# Reading a minibinder's interface with an Arc-like DNA binding domain

The starting design is a 93-residue minibinder that lays three helices against its target, a bacterial Arc-like DNA binding domain-containing protein.

Target sequence: MAERKAISLRLDPAVHDAIARWAADDLRSVNAQIEVILRDGLRRAGRLSNNTGELPKRGRPRKDAAKSNDA

Starting design: MSSPEEIRAAFAEGFREGFSEPFDEFDEALDRAFEDDEGGGGEDDVDAALEKLLEAASESMNRFFRRYRPPPEDDLLVLEAFADGFAEFASRS

The two are predicted to dock like this:
Amino acid sequence: MAERKAISLRLDPAVHDAIARWAADDLRSVNAQIEVILRDGLRRAGRLSNNTGELPKRGRPRKDAAKSNDA
Amino acid sequence: MSSPEEIRAAFAEGFREGFSEPFDEFDEALDRAFEDDEGGGGEDDVDAALEKLLEAASESMNRFFRRYRPPPEDDLLVLEAFADGFAEFASRS
Repeated sequence: MAERKAISLRLDPAVHDAIARWAADDLRSVNAQIEVILRDGLRRAGRLSNNTGELPKRGRPRKDAAKSNDA
Repeated sequence: MSSPEEIRAAFAEGFREGFSEPFDEFDEALDRAFEDDEGGGGEDDVDAALEKLLEAASESMNRFFRRYRPPPEDDLLVLEAFADGFAEFASRS
């Protein structure tokens, strides 16, 4: 029930192995690890809320402010 | 390929070509969700756009590994540089 849809990603074996090693450290599947990477990037850019399922409250995030968070 | 910035630069070309369309769809889905804060459909559109971003990320990483063939010791460095490069791309687009 909680799973949306199993997304079948076509990964080069070297890519799969690299992500699997990272995912194993965090006890995640390969697909979940890729999603975490993208959601974290979107959150850092101000495009998603801290909880990754939550939408920003008003307007588009500030582009310049998101850049300062890299420091 | 030894520095995170060099790896990010290699991904940046792929980001523009592979991520622009899926990212525009994601951005438009967010705009619709903002306008319909309590409405339906907006979150479904965001989820669909995220699936396309996952596919684009897969293609970008596939291209990088096939083109540059990083050694296994560099795997984490490459993935971290990808994550940072994507975040910068998302800030700029």

Binder helix 1 rests by the target's Leu42, Arg47 and Leu48. Helix 2 runs past the target's Leu38 and Ile34 to the loop around its Asp12, while helix 3 covers the target's Ala18, Trp22 and Gly41.

All structures and binding effects here are computed predictions, not laboratory findings. Each mutant is built on, and compared with, the best design so far, called the template.

## F23L

Problem: Suppose F23L is introduced into the binder. What happens to its predicted binding?

Solution: It likely improves, and this mutant becomes the template. In helix 1, Phe23 lies against the target's Leu42 and Arg47, whereas leucine keeps only Arg47. The binder's Ser91 also gains contact with the target's Ala45, so the smaller side chain may let the helices settle differently.

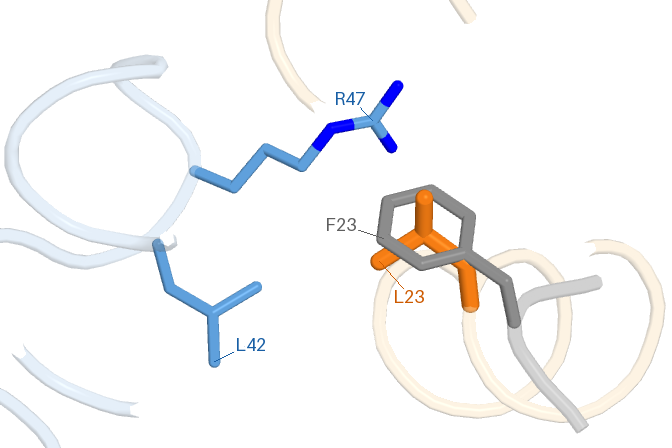
F23L beside the target's Leu42 and Arg47, with the old side chain gray, the new one orange and target residues blue. These views use one predicted model apiece and draw its polar contacts as dashes; the text follows the consensus of the predictions, so the two can differ.

## L50M, D75T and E80R

Problem: What is the predicted verdict on L50M, D75T and E80R: tighter, looser or the same?

Solution: About the same, so the template stays. In helix 2, Met50 keeps leucine's contact with the target's Glu35 and adds Leu38. In helix 3, Thr75 gives up aspartate's salt bridge to the target's Arg21, and position 80 still touches the target's Trp22. Gain and loss may cancel.

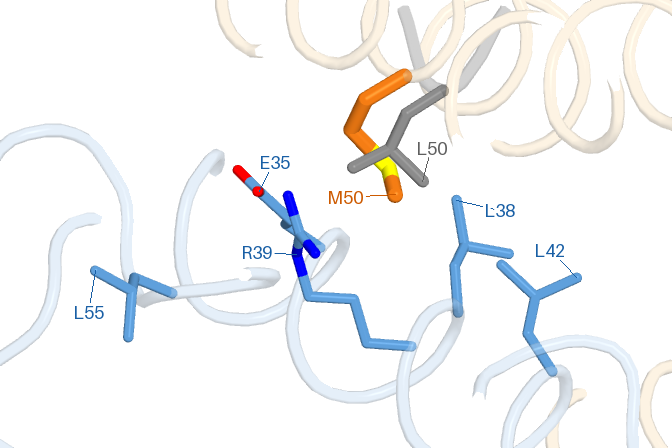
L50M with the target's Glu35, Leu38 and Arg39.

## F65W and D84N

Problem: Is modelled binding tighter or looser after F65W and D84N?

Solution: Neither, really, and both are set aside. Tryptophan in helix 2 covers the same target residues as phenylalanine: Ala14, Val15 and Ala18. In helix 3, neutral Asn84 trades a salt bridge with the target's Arg44 for a hydrogen bond. Each change largely preserves the old role.

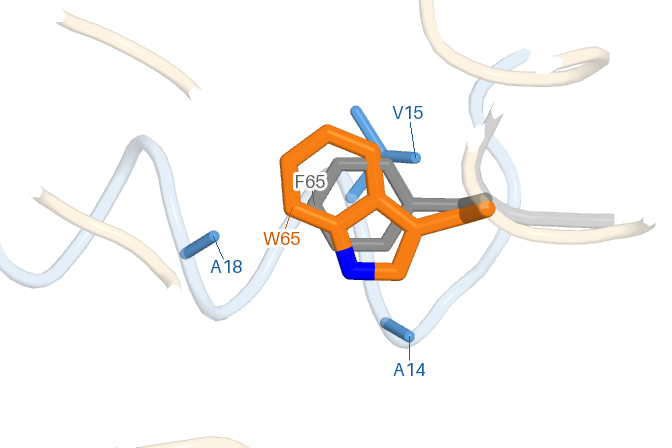
F65W with the target's Ala14, Val15 and Ala18.

## D27L

Problem: Would D27L strengthen the binder's predicted grip?

Solution: No, it stays roughly where it is, as does the template. Leucine in helix 1 replaces a salt bridge to the target's Arg47 with nonpolar contact. The binder's Leu23 loses Arg47, while its Arg66 pairs with the target's Asp12, perhaps compensating.

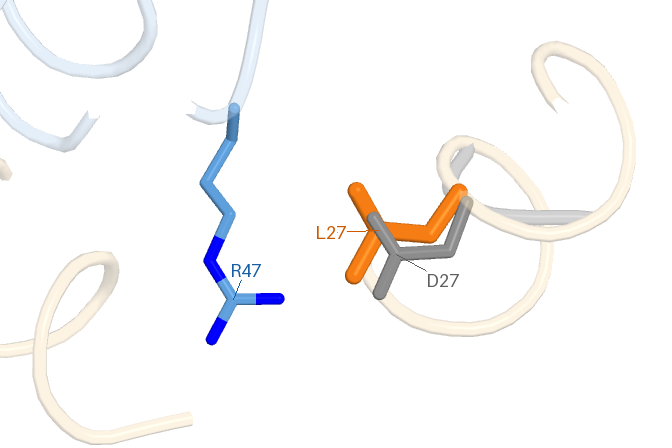
D27L beside the target's Arg47.

## M61Y and S91I

Problem: Is the mutant with M61Y and S91I expected to bind worse than the template?

Solution: Yes, far worse, and it is dropped. In the template, Met61 of helix 2 nestles among the target's Val15, Ile19 and Ile34, and Ser91 of helix 3 meets the target's Ala45. The mutant cannot be placed reliably. Either bulkier side chain could crowd its site.

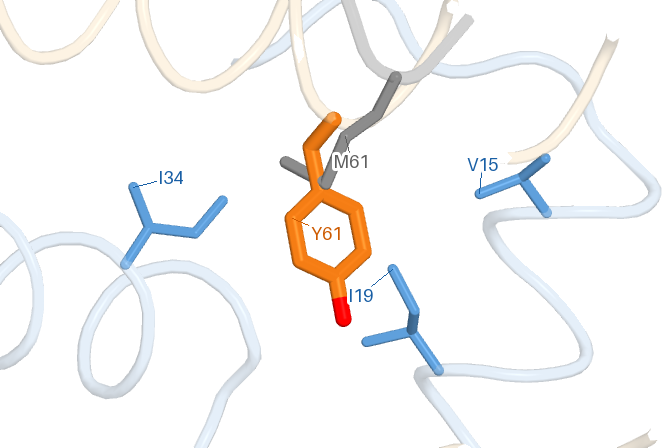
M61Y with the target's Val15, Ile19 and Ile34.

## P72R

Problem: Suppose the binder receives P72R. How does its computed binding respond?

Solution: Probably very little, so the template stands. Proline and arginine alike only graze the target's Arg21 from helix 3. A new contact between the binder's Leu30 and the target's Pro56 brings no evident benefit.

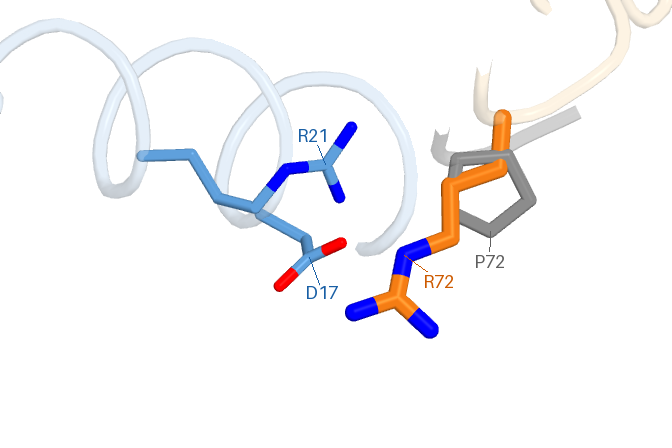
P72R near the target's Asp17 and Arg21.

## L53Y and L76M

Problem: Give a verdict on L53Y and L76M: is predicted binding tighter, looser or the same?

Solution: Much looser, and neither is kept. Leu53 in helix 2 normally touches the target's Leu42, and Leu76 in helix 3 its Trp22. With no dependable model of the mutant complex, crowding by the rigid tyrosine ring is only a guess.

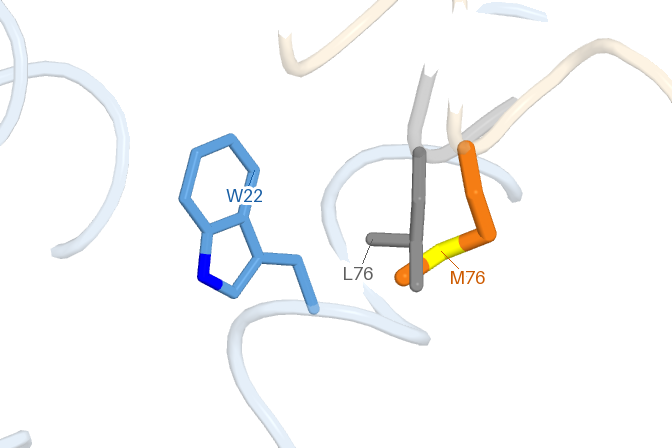
L76M, laid onto the template's pose, beside the target's Trp22.

## N62F and L79Y

Problem: Should we expect tighter or looser binding after N62F and L79Y?

Solution: Far looser, with no convincing bound arrangement, so both are discarded. Asn62 in helix 2 hydrogen-bonds to the target's backbone at Arg10 and Asp12, which a phenylalanine side chain cannot do. Leu79 in helix 3 fits among the target's Ala18, Ile19 and Trp22, where tyrosine may be too large. Either could be responsible.

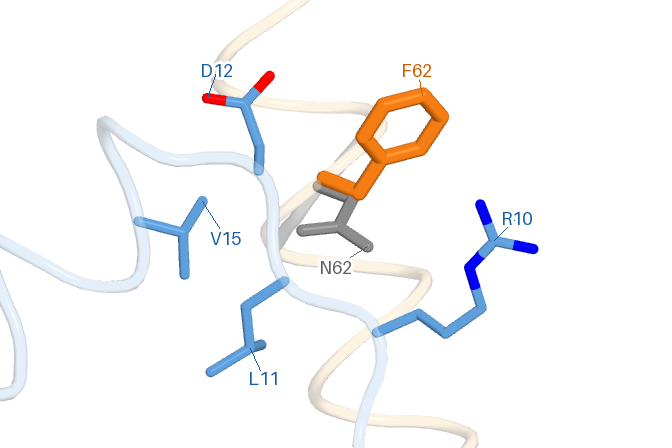
N62F, laid onto the template's pose, with the target's Arg10, Leu11 and Asp12.

## N62Q and E80A

Problem: Would N62Q and E80A strengthen the modelled grip?

Solution: No, they weaken it and are left behind. Gln62 preserves the backbone hydrogen bonds and reaches the target's Val15, but the binder's Met61 loses the target's Ile34. Ala80 largely gives up glutamate's contact with the target's Trp22. The longer amide may displace helix 2, though the alanine could also contribute.

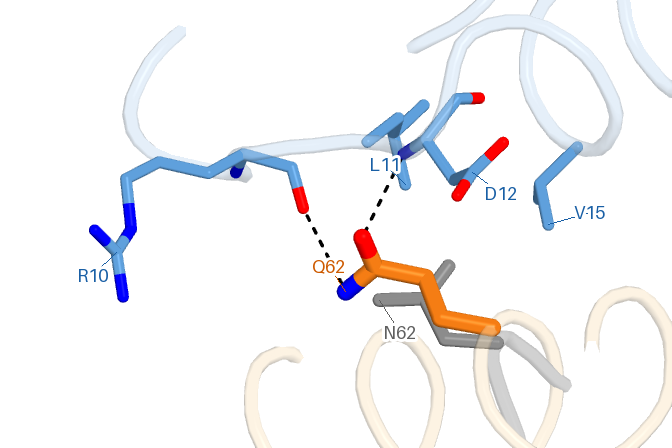
N62Q with the target's Arg10, Leu11, Asp12 and Val15.

## F26D and E55F

Problem: Do F26D and E55F make predicted binding worse than the template's?

Solution: Yes, by a wide margin, so the template remains. Phe26 in helix 1 sits against the target's Leu42, Arg47 and Leu48, while Glu55 in helix 2 just brushes the target's Leu9. The mutant finds no trustworthy placement. Putting a charge against leucines is a plausible cause, but is not tested alone.

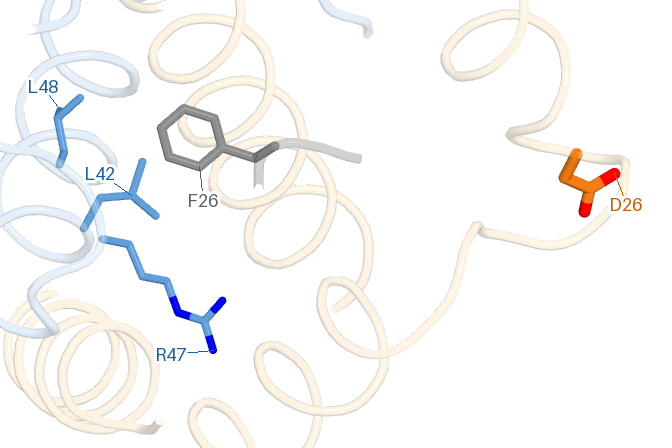
F26D, laid onto the template's pose, with the target's Leu42, Arg47 and Leu48.

## E51D and L76R

Problem: Suppose E51D and L76R are introduced. What would happen to modelled binding?

Solution: It would likely improve, and both enter the template. In helix 2, Asp51 stays against the target's Ile7 but switches its salt bridge from the target's Lys5 to Arg4. Arg76 keeps leucine's contact with the target's Trp22 and adds a salt bridge to Asp25. Arginine's long stem and charged tip suit those neighbours, although the changes share the credit.

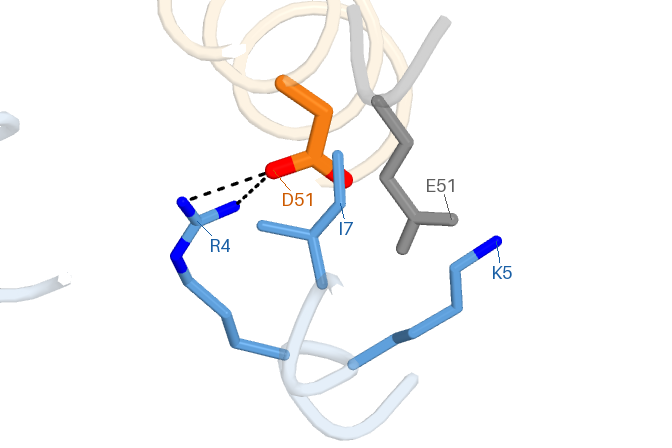
E51D with the target's Arg4, Lys5 and Ile7.

## N62Y and S93K

Problem: What is the computed verdict on N62Y and S93K: tighter, looser or the same?

Solution: Looser, and neither is retained. Tyr62 loses asparagine's backbone hydrogen bonds and touches only the target's Asp12. At the binder's tail, Lys93 bonds to the target's Arg47 through backbone, as serine also did in the starting design. The binder's Phe82 loses the target's Leu38 too. The missing loop bonds seem the likeliest cause.

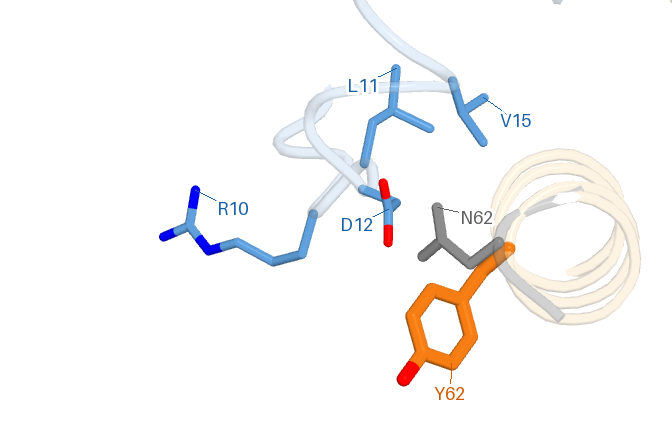
N62Y with the target's Arg10, Leu11, Asp12 and Val15.

## L23N and D44H

Problem: Is predicted binding tighter or looser with L23N and D44H?

Solution: Looser, so the template is unchanged. Asn23 loses leucine's contact with the target's Arg47, and position 44 in helix 2 makes no lasting contact either way. The binder's Phe26 loses the target's Leu42, and its Asp27 no longer bridges to Arg47, which the binder's Phe34 now touches. This suggests that helix 1 shifts.

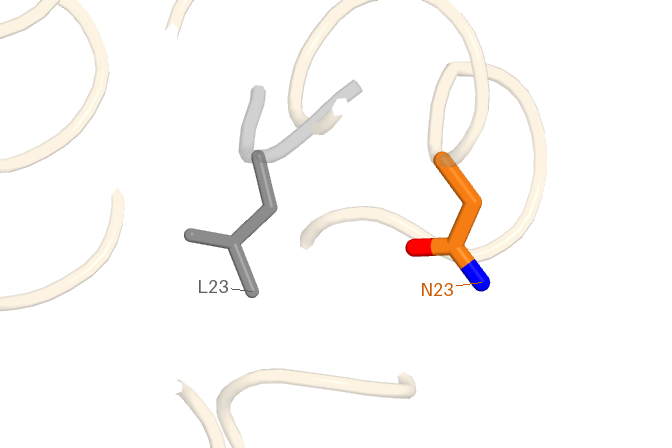
L23N, with the old binder laid onto the new pose and no target residue near enough to draw.

## L50M

Problem: Would L50M alone strengthen the predicted grip?

Solution: Yes, and it joins the template. Flexible methionine keeps leucine's contact with the target's Glu35 and extends to Arg39, probably filling the surface better. Its earlier companions, D75T and E80R, may have masked a benefit, though the template also differed then.

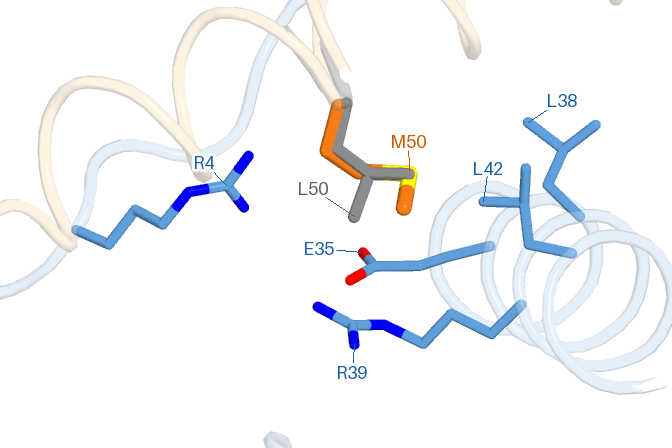
L50M with the target's Glu35, Leu38 and Arg39.

## L54K and E80K

Problem: Is the mutant with L54K and E80K a worse binder than the template in the model?

Solution: No, it is better, and both are carried forward. In helix 2, Lys54 retains leucine's contacts with the target's Leu9, Ile34, Glu35 and Leu38, while its amine hydrogen-bonds to Asn31 and pairs with Glu35. These gains may outweigh a like charge nearby, the target's Arg4, and some lost packing by the binder's Met61 and Phe82. Lys80 only skims the target's Trp22, and its share is unknown.

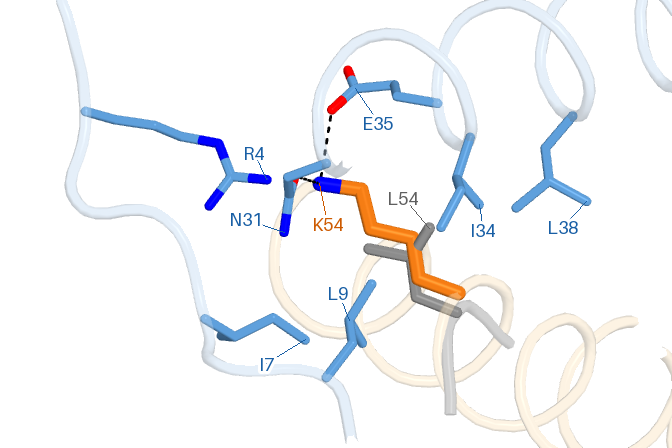
L54K with the target's Arg4, Leu9, Asn31, Ile34, Glu35 and Leu38.

## A48R, E59R and P72R

Problem: Suppose A48R, E59R and P72R arrive together. What happens to predicted binding?

Solution: It likely improves, and this mutant becomes the template. Positions 48 and 59 in helix 2 have no persistent target contact before or after. Arg72 lies more closely against the target's Arg21 than proline does, despite the like charge. The contacts do not explain the gain, and P72R alone made little difference earlier.

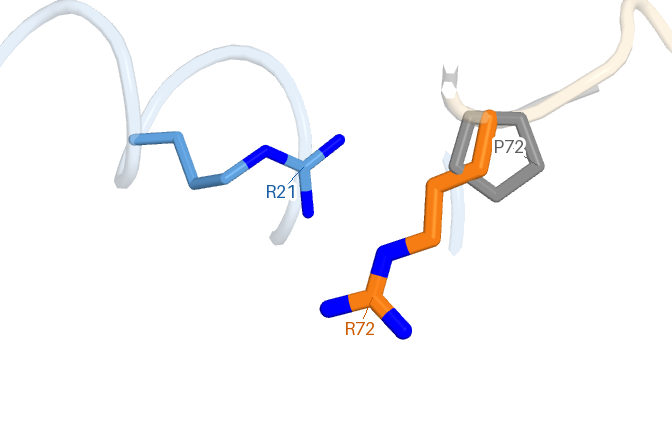
P72R beside the target's Arg21.

## F34E, G41A and S58V

Problem: Give a verdict on F34E, G41A and S58V: is modelled binding tighter, looser or the same?

Solution: Looser, so all are set aside. Glu34 in helix 1 grazes the target's Ser49, and binder position 41 stays clear of the target. In helix 2, Val58 presses on the target's Ile7, Arg10 and Leu11, a loop that serine only brushes. The binder's Lys54 then trades the target's Leu9 and Asn31 for Ile7, which the binder's Asp51 loses. Valine may push the loop aside, but its effect is not isolated.

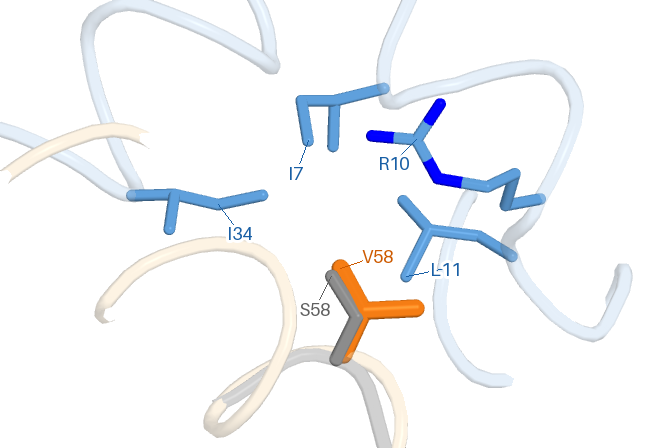
S58V, with the old binder laid onto the new pose, near the target's Ile7, Arg10 and Leu11.

## N62Y

Problem: Is computed binding tighter or looser after N62Y alone?

Solution: Far looser, and asparagine stays. Tyrosine again forfeits the hydrogen bonds to the target's Arg10 and Asp12 backbone, keeping only contact with Asp12. The binder's Lys54 and Glu55 also lose the target's Asn31 and Ile7, respectively. The compact amide appears to hold helix 2 against this loop.

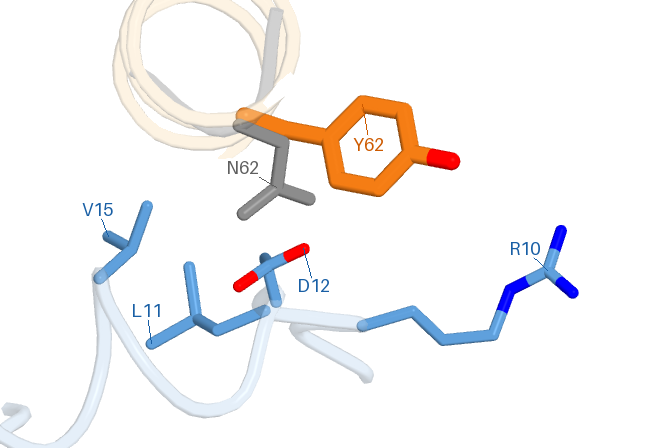
N62Y on its own, with the target's Arg10, Leu11, Asp12 and Val15.

## What this target wants

The best design carries F23L, A48R, L50M, E51D, L54K, E59R, P72R, L76R and E80K. It is predicted to bind far better than the start, with a confidently modelled interface.

Final design: MSSPEEIRAAFAEGFREGFSEPLDEFDEALDRAFEDDEGGGGEDDVDRAMDKLKEAASRSMNRFFRRYRPPREDDRLVLKAFADGFAEFASRS

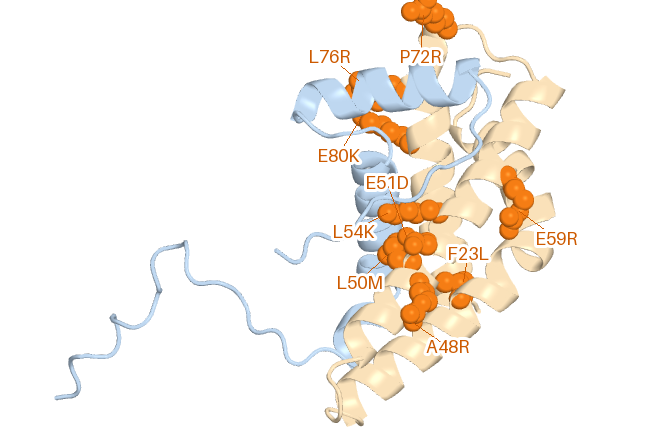
The final complex, with the target pale blue, the binder pale orange and side chains that differ from the start as orange spheres.

The predictions favor a nonpolar centre: the binder's Met61, Phe65 and Leu79 over the target's Val15, Ala18 and Ile19, and its Phe26 and Phe86 against the target's Leu42. Binder position 62 does best as asparagine, bonded to the target's loop backbone. Single changes support leucine at binder position 23 and methionine at 50.

Around that centre, the predictions favor long side chains that both pack and pair charges, such as the binder's Lys54 with the target's Glu35 and its Arg76 with the target's Asp25, although neither is tested alone. The binder's Asp27, Asp75 and Asp84 face target arginines but appear replaceable.

The clearest change to avoid is tyrosine at binder position 62. Tyrosine at 53, 61 or 79, aspartate at 26, asparagine at 23 and valine at 58 also deserve caution, though each appears only alongside other changes in mutants predicted to bind worse.